# Changing a minibinder against a Mesorhizobium transglutaminase

The starting design is a helical minibinder of 64 residues, set against a transglutaminase from an unclassified Mesorhizobium, or possibly one domain of it. All structures and binding outcomes here are computed predictions, not measurements.

Target sequence: MTTNGYAFAPPAARSFCARQARLCNPEGHVKQVKLTDQRMAELRRVNSSINAGIRERNDSSAGLGDDWRIPSKEGDCEDIAILKKSELMKRGWPASALLLTVAMLGGAGHTVLTVRTDKGDLILDNRTGAVRNWSQTSYRYFARQSQSESGKWLRIES

Starting binder: SDREILEKYLKDLLEKFGDTDDIKMLQSYLGGKKVKDIPDAIVKDLIDQIEEVYPDLEKRYKNQ

Backbone model:
């Protein structure tokens, strides 16, 4: 997954980052994690259990008045991706390798979590329990969180 | 004022780049809200983002 230049961030993401800086601060210096079988199994468990435990509500992108939040029972795709990032950070995954990511879907955004590893950029998606490399998904990606600049988003190429 | 700057930027972006994915996504994020209804902190943030994505706009309006 290659980036080039800045991209517009979802407005809800920017206000969320003001309230929950730790989820948007690329704390530490880790650009990618070493992907072991244990870590891959952990990604699959977190993805599947959160997908099963949180009912997806309306998948429209958040407007200016919508809050991104950590859900308990229901949430949209952004809320579910945020919960996965939060849970993986509790399990010791570095925030700098866990990147909220927006794909284009019919003129609107669909939010997933990108996990940067030494074996590629893996996608945790609320629409499947499978953890795939970004190139094995069918999405057209727009932007993701910066690994180095808190609150900034980068434009995804190809 | 910041709102006047944002209105000029949005008009210019729609005219010059309105068919690009970047502007389509920005319009989706704004959800049809008018600049007057956008909170002040978000107006400032949008100006900053526009200037980051389109640095030539900053040069143009700073030299007025």
């Amino acid at each position: 997954m290659t980036t080039n230049g800045y991209a517009f961030a979802p407005p809800a993401a920017r206000s969320f980052c003001a309230r929950q800086a730790r989820l948007c601060n690329p704390e530490g210096h880790v650009k990618q994690v070493k992907l072991t079988d244990q870590r891959m199994a952990e990604l699959r468990r977190v993805n599947s259990s959160i997908n099963a435990g949180i009912r997806e509500r309306n998948d429209s992108s958040a407007g200016l008045g919508d809050d991104w939040r950590i859900p308990s029972k229901e949430g949209d795709c952004e809320d579910i991706a945020i919960l996965k990032k939060s849970e993986l950070m509790k399990r010791g995954w570095p925030a700098s390798a866990l990147l909220l990511t927006v794909a284009m879907l019919g003129g609107a955004g669909h939010t997933v979590l990108t996990v940067r590893t030494d074996k590629g950029d893996l996608i945790l998606d609320n629409r499947t329990g499978a953890v795939r490399n970004w190139s094995q998904t069918s999405y057209r990606y727009f932007a993701r969180q910066s690994q180095s600049e808190s609150g900034k988003w980068l434009r995804i190429e190809s | 004022s910041d709102r006047e700057i944002l209105e000029k930027y949005l008009k210019d972006l729609l005219e010059k780049f309105g068919d690009t994915d970047d502007i389509k996504m920005l319009q989706s994020y704004l959800g049809g809200k008018k600049v007057k209804d956008i909170p002040d902190a978000i107006v400032k943030d949008l100006i900053d983002q526009i200037e980051e994505v389109y640095p030539d706009l900053e040069k143009r309006y700073k030299n007025q």

The binder's second and third helices gather around Phe8, which lies in a loop near the target's N-terminus. From the second helix, Asp21 and Asp22 form salt bridges with target Arg140 and Arg155, Met25 rests against Met104, Ala108 and Phe142, and Tyr29 lies along target residues 8 to 11. From the third, Asp45 and Glu52 pair with target Arg14 and Lys152, while Val53 covers residues 6 to 8. The binder's connecting loop touches target Leu64.

Each mutant is made from the best design so far, the incumbent, and compared with it.

## Serine in place of Thr20, tyrosine in place of Ser28

For binding to the target, this pair of changes is predicted to be beneficial. Binder position 20, in a loop, makes no lasting contact with either side chain. In the second helix, Ser28 only grazes the target, whereas Tyr28 reaches Ala62, Ala108 and Gly109 and hydrogen bonds to the Gly109 backbone. Binder Met25 loses touch with Ala108.

Small target residues leave backbone exposed, which suits a flat ring with a polar tip. Tyrosine is thus the likelier contributor, though the changes are made together. Both carry forward in the new incumbent.

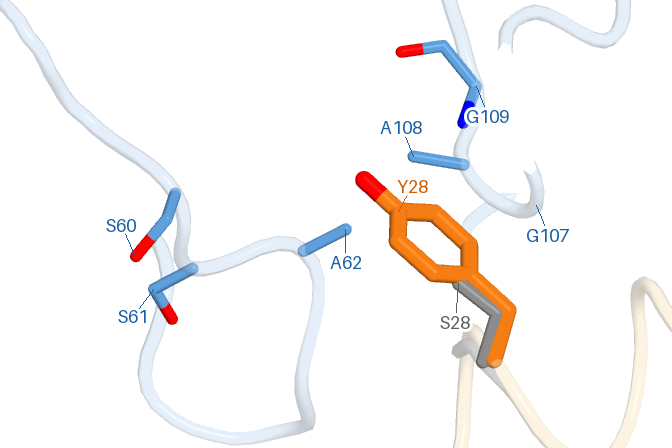
Tyrosine (orange) in place of binder Ser28 (gray), with target residues in blue, including Ala62, Ala108 and Gly109. Each close-up shows one of several predicted models, with close polar atoms joined by dashes; the text follows the consensus of the predictions, so the two can differ.

## Lysine in place of Asp22, glutamate in place of Tyr29

Incorporating these changes is expected to reduce affinity sharply, and the model finds no reliable placement for the binder. In the incumbent, Asp22 touches target Phe8 and pairs with Arg155, while Tyr29 covers Phe8 through Pro11. One change reverses a paired charge and the other puts an acid against a largely nonpolar surface, so this mutant alone cannot assign the damage. Neither is kept.

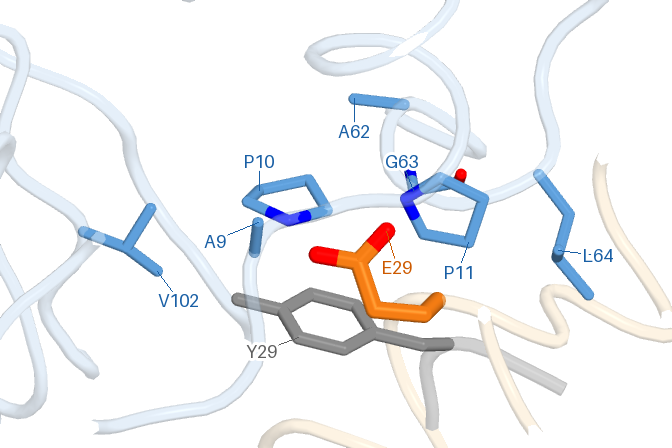
Glutamate in place of binder Tyr29, with target Ala9, Pro10 and Pro11.

## Glutamate in place of Asp21

This change leaves the design a weaker binder in the prediction. In the incumbent, Asp21 touches target Met104 and forms salt bridges with Arg140 and Arg155. Glutamate keeps those bridges but leans on Arg140 instead of Met104. With both arginines already engaged, the extra length may add flexibility for little return. Asp21 stays.

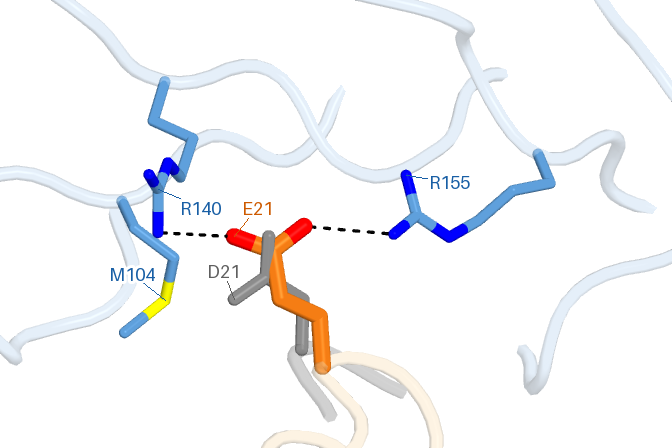
Glutamate in place of binder Asp21, with target Met104, Arg140 and Arg155.

## Methionine in place of Tyr28

Set against the incumbent, this mutant's predicted binding is worse. Methionine still reaches target Ala108, but the contacts with Ala62 and Gly109 disappear, along with the backbone hydrogen bond. A flexible, nonpolar chain apparently cannot stand in for the ring and its hydroxyl. Tyr28 stays, now with direct evidence of its value.

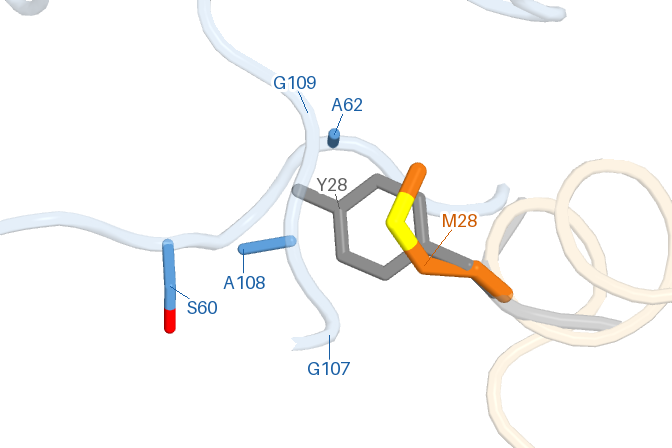
Methionine in place of binder Tyr28, with target Ala62, Ala108 and Gly109.

## Valine in place of Ile42

For this mutant, predicted binding remains about the same. Ile42, in the binder's third helix, rests against target Leu64, which the shorter valine only brushes. That contact seems to contribute little, perhaps because other binder residues also meet Leu64. The incumbent stands.

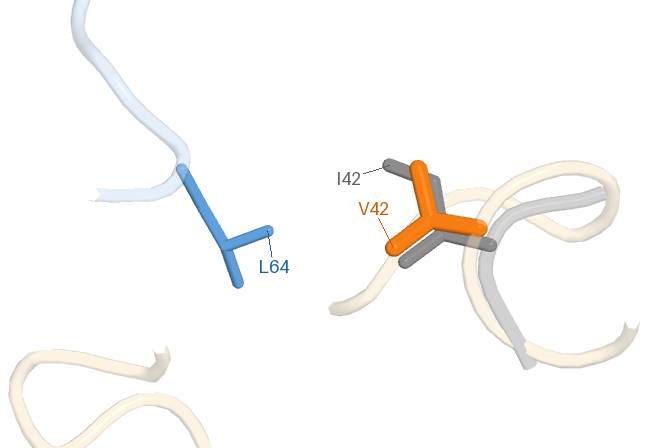
Valine in place of binder Ile42, with target Leu64.

## Glutamine in place of Asp22, leucine in place of Ile50

In this model, the pair appears to leave the binder far worse at binding the target. Neutral Gln22 loses the salt bridge and only skims target Phe8, Phe142 and Arg155. In the third helix, Leu50 meets Phe8 as isoleucine does, although neighbouring Gln49 loses that contact. The missing charge is the likelier cause, but leucine is not tested separately. Both changes are dropped.

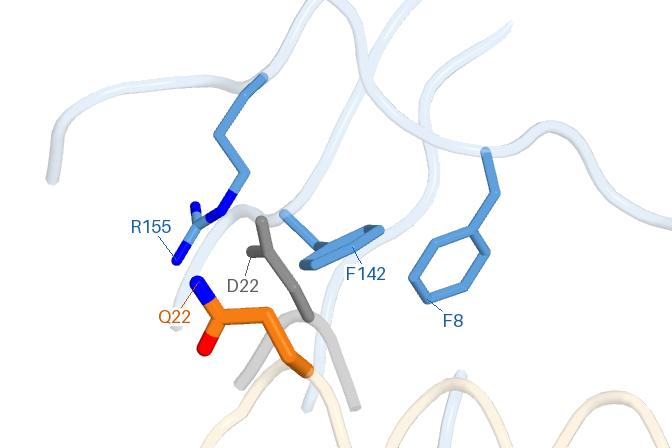
Glutamine in place of binder Asp22, with target Phe8, Phe142 and Arg155.

## Lysine in place of Asp22

For binding to the target, lysine alone is predicted to be very harmful, with no dependable bound structure emerging. It removes the acid paired with target Arg155 and brings a positive charge that would presumably repel that arginine. This change is sufficient to account for the earlier result with lysine and Glu29 together. Asp22 stays.

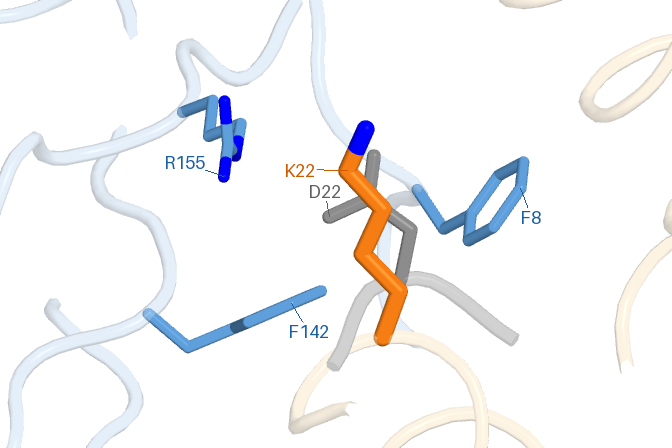
Lysine in place of binder Asp22, with target Phe8, Phe142 and Arg155.

## Glutamate in place of Asp45

Incorporating this change is not expected to alter affinity appreciably. Asp45, in the third helix, touches target Arg14 and forms a salt bridge with it. Glutamate keeps the contact but loses the bridge. Ion pairs exposed to water often contribute little, which may be the case here. The incumbent is unchanged.

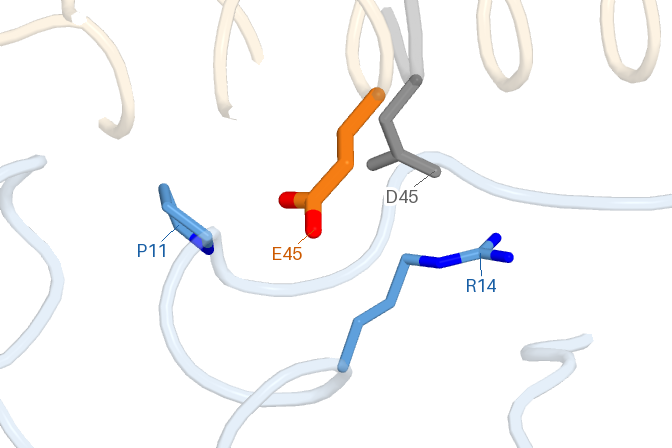
Glutamate in place of binder Asp45, with target Pro11 and Arg14.

## Valine in place of Ile38, alanine in place of Val53

Together these changes leave a much weaker binder, by prediction. In the binder's loop, Val38 lets go of target Leu64. In the third helix, Ala53 keeps Phe8 but loses Tyr6 and Ala7. The whole binder shifts: Asp21 and Met25 leave target Met104, while Tyr28 moves from Ala62 to Gly63 and Leu64, gaining a backbone-to-backbone hydrogen bond with the latter.

Trimming nonpolar side chains at separate sites plausibly unseats the binder, though their shares are unknown. Neither change is kept.

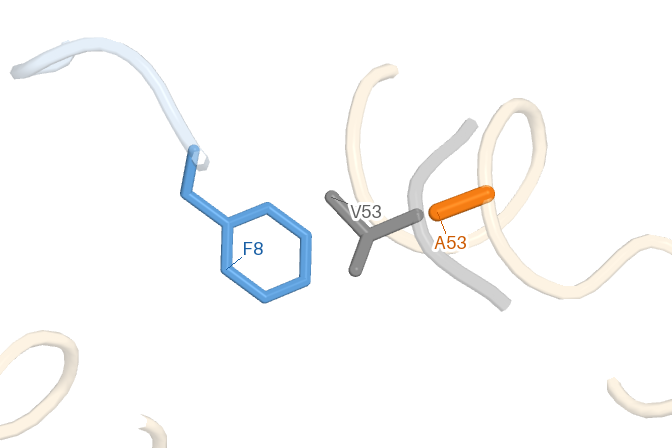
Alanine in place of binder Val53, with target Phe8 and the old binder laid onto the new pose.

## Leucine in place of Asp22, alanine in place of Val53

Compared with the incumbent, this mutant's computed binding is far worse, and its position on the target is uncertain. Leucine cannot form a salt bridge with target Arg155, and alanine offers less surface to Tyr6, Ala7 and Phe8. Either loss could be responsible, and both changes are discarded.

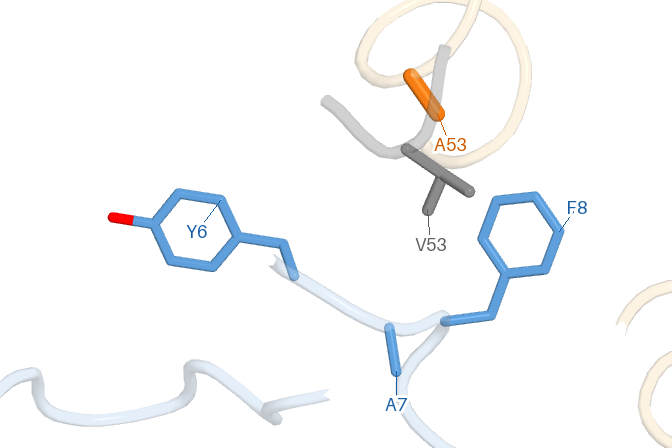
Alanine in place of binder Val53, with target Tyr6, Ala7 and Phe8.

## Isoleucine in place of Asp22

For this mutant, predicted binding deteriorates greatly. Isoleucine touches more of the target than aspartate does, reaching Ala7, Phe8, Phe142 and Arg155, but it forms no salt bridge. Binder Arg60 now lies near the like-charged Arg155, and binder Tyr28 and Tyr54 lose Ala62 and Phe8 respectively. Added nonpolar contact seems a poor substitute for the negative charge, which every replacement tried here lacks. Asp22 stays.

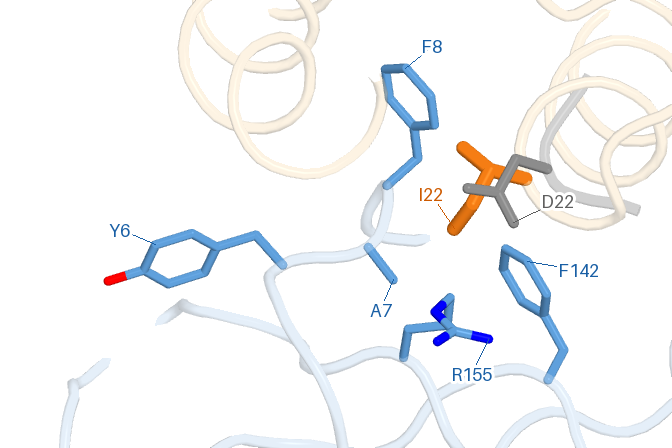
Isoleucine in place of binder Asp22, with target Ala7, Phe8, Phe142 and Arg155.

## Glutamate in place of Tyr29

In this model, glutamate alone appears to leave the binder no better or worse at binding. It retains target Pro10 and Pro11 but gives up Phe8 and Ala9. Elsewhere in the binder, Asp22 trades Phe8 for Phe142, Tyr28 loses Ala62 and Tyr54 loses Phe8, while Asp56 gains Gly5 and a hydrogen bond to the Tyr6 backbone.

These gains may offset the losses. Despite its broad footprint the ring looks dispensable, although the incumbent keeps it.

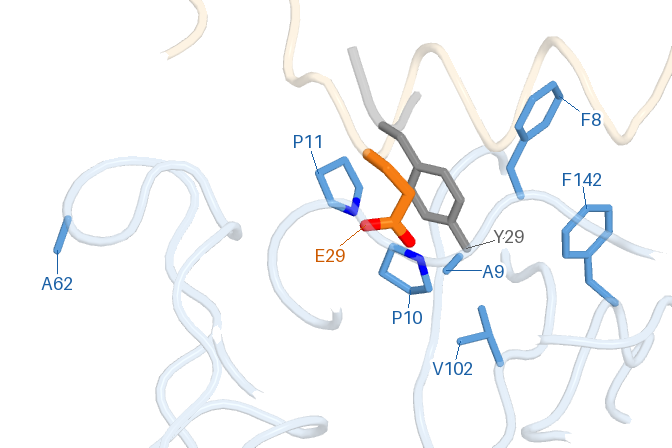
Glutamate in place of binder Tyr29, with target Phe8, Ala9, Pro10 and Pro11.

## Phenylalanine in place of Ile42

For binding to the target, this change is predicted to be inconsequential. The ring meets target Leu64 just as isoleucine does, and binder Tyr28 loses Ala62. There appears to be room for extra bulk here, but no new partner to reward it. Ile42 stays.

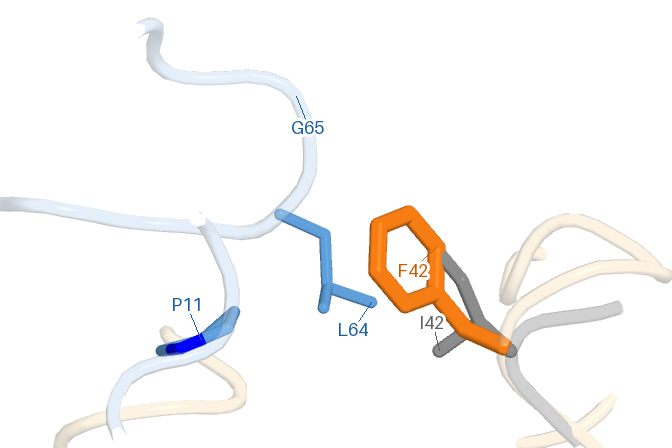
Phenylalanine in place of binder Ile42, with target Pro11, Leu64 and Gly65.

## Methionine in place of Ile42

Incorporating methionine is expected to leave affinity much as it is. The side chain touches target Pro11 instead of Leu64, and binder Ile38 also loses Leu64. Small, aromatic and flexible replacements all fare alike, suggesting that position 42 is indifferent to nonpolar shape. The incumbent stands.

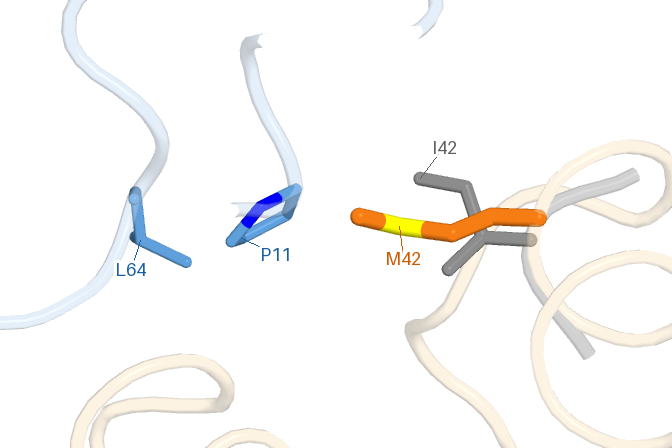
Methionine in place of binder Ile42, with target Pro11 and Leu64.

## Threonine in place of Val53

This change leaves a far weaker predicted binder, which the model cannot place with confidence. Threonine has nearly valine's shape, with a hydroxyl replacing a methyl group. Valine sits against target Tyr6, Ala7 and Phe8, where a hydroxyl would probably shed water without finding a partner. Together with the alanine mutants, this suggests a need for well-fitted nonpolar surface. Val53 stays.

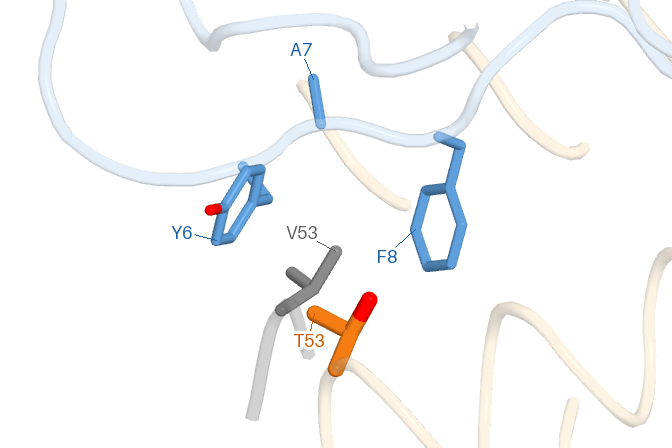
Threonine in place of binder Val53, with target Tyr6, Ala7 and Phe8.

## Valine in place of Met25

Weighed against the incumbent, this mutant's predicted binding is better. Valine, in the second helix, meets the same target residues as methionine, Met104 and Phe142. Around it, binder Asp22 moves from Phe8 to Phe142, Gln49 moves from Phe8 to Arg14, Asp56 gains Gly5, and Asp21 loses Met104.

A compact side chain may cover this nonpolar patch with less loss of freedom, but the contacts do not clearly explain the gain. Val25 joins the incumbent.

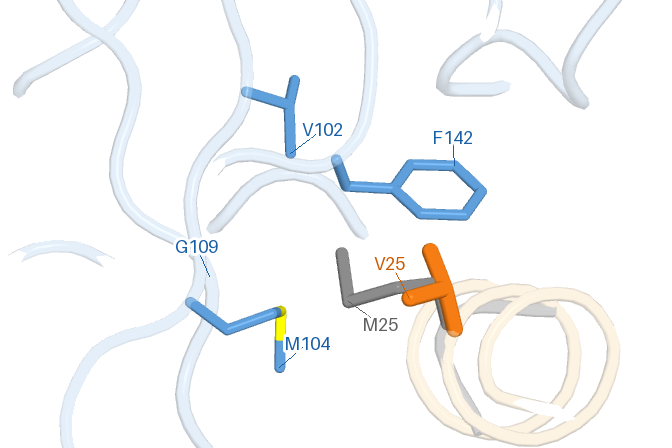
Valine in place of binder Met25, with target Val102, Met104 and Phe142.

## Glutamate in place of Asp21, alongside Val25

For this mutant, predicted binding improves. In the Val25 incumbent, Asp21 retains only its salt bridge with target Arg155. Glutamate keeps that bridge, restores the one with Arg140, and lies against Arg140 and Phe142.

Beside Met25 the same change is unfavourable, but there aspartate already reaches both arginines. Extra length seems useful only once there is a gap to span. Glu21 is kept.

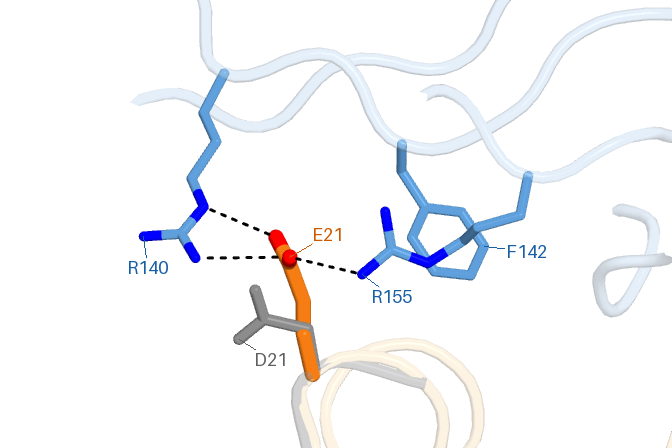
Glutamate in place of binder Asp21, with target Arg140, Phe142 and Arg155.

## The resulting design

The best design overall carries Ser20, Glu21, Val25 and Tyr28. It is predicted to bind far better than the start, with a confidently modelled interface.

Final binder: SDREILEKYLKDLLEKFGDSEDIKVLQYYLGGKKVKDIPDAIVKDLIDQIEEVYPDLEKRYKNQ

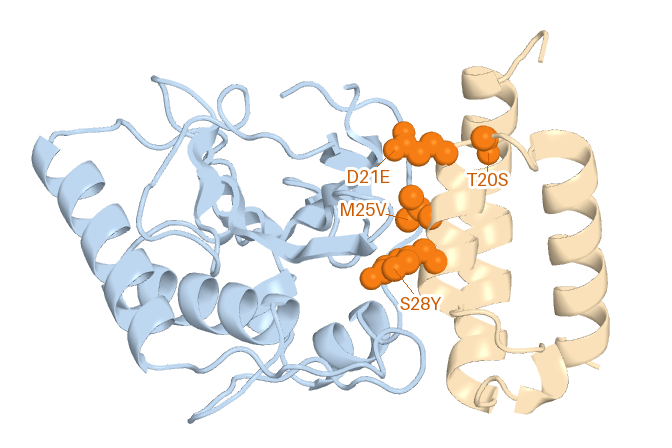
The whole final complex, with the target pale blue, the binder pale orange and the side chains that differ from the start as orange spheres.

## What this target wants from a binder

The predictions favor acids facing the target's arginines. Binder position 22 calls for aspartate opposite Arg155, and every basic, neutral polar or nonpolar replacement tried belongs to a far worse mutant. At position 21 the preferred length depends on context: aspartate with Met25, glutamate with Val25.

They also favor nonpolar valine at binder position 53 against target Tyr6, Ala7 and Phe8, compact valine at 25 against Met104 and Phe142, and tyrosine at 28, hydrogen bonded to the Gly109 backbone. Binder Leu26, Ile50 and Leu57 also surround Phe8, though none is tested alone. Positions 29, 42 and 45 tolerate the single changes tried without gaining from them.

The changes to avoid, on these predictions, are removing the charge at 22, giving up the tyrosine at 28, and making 53 polar or, probably, smaller.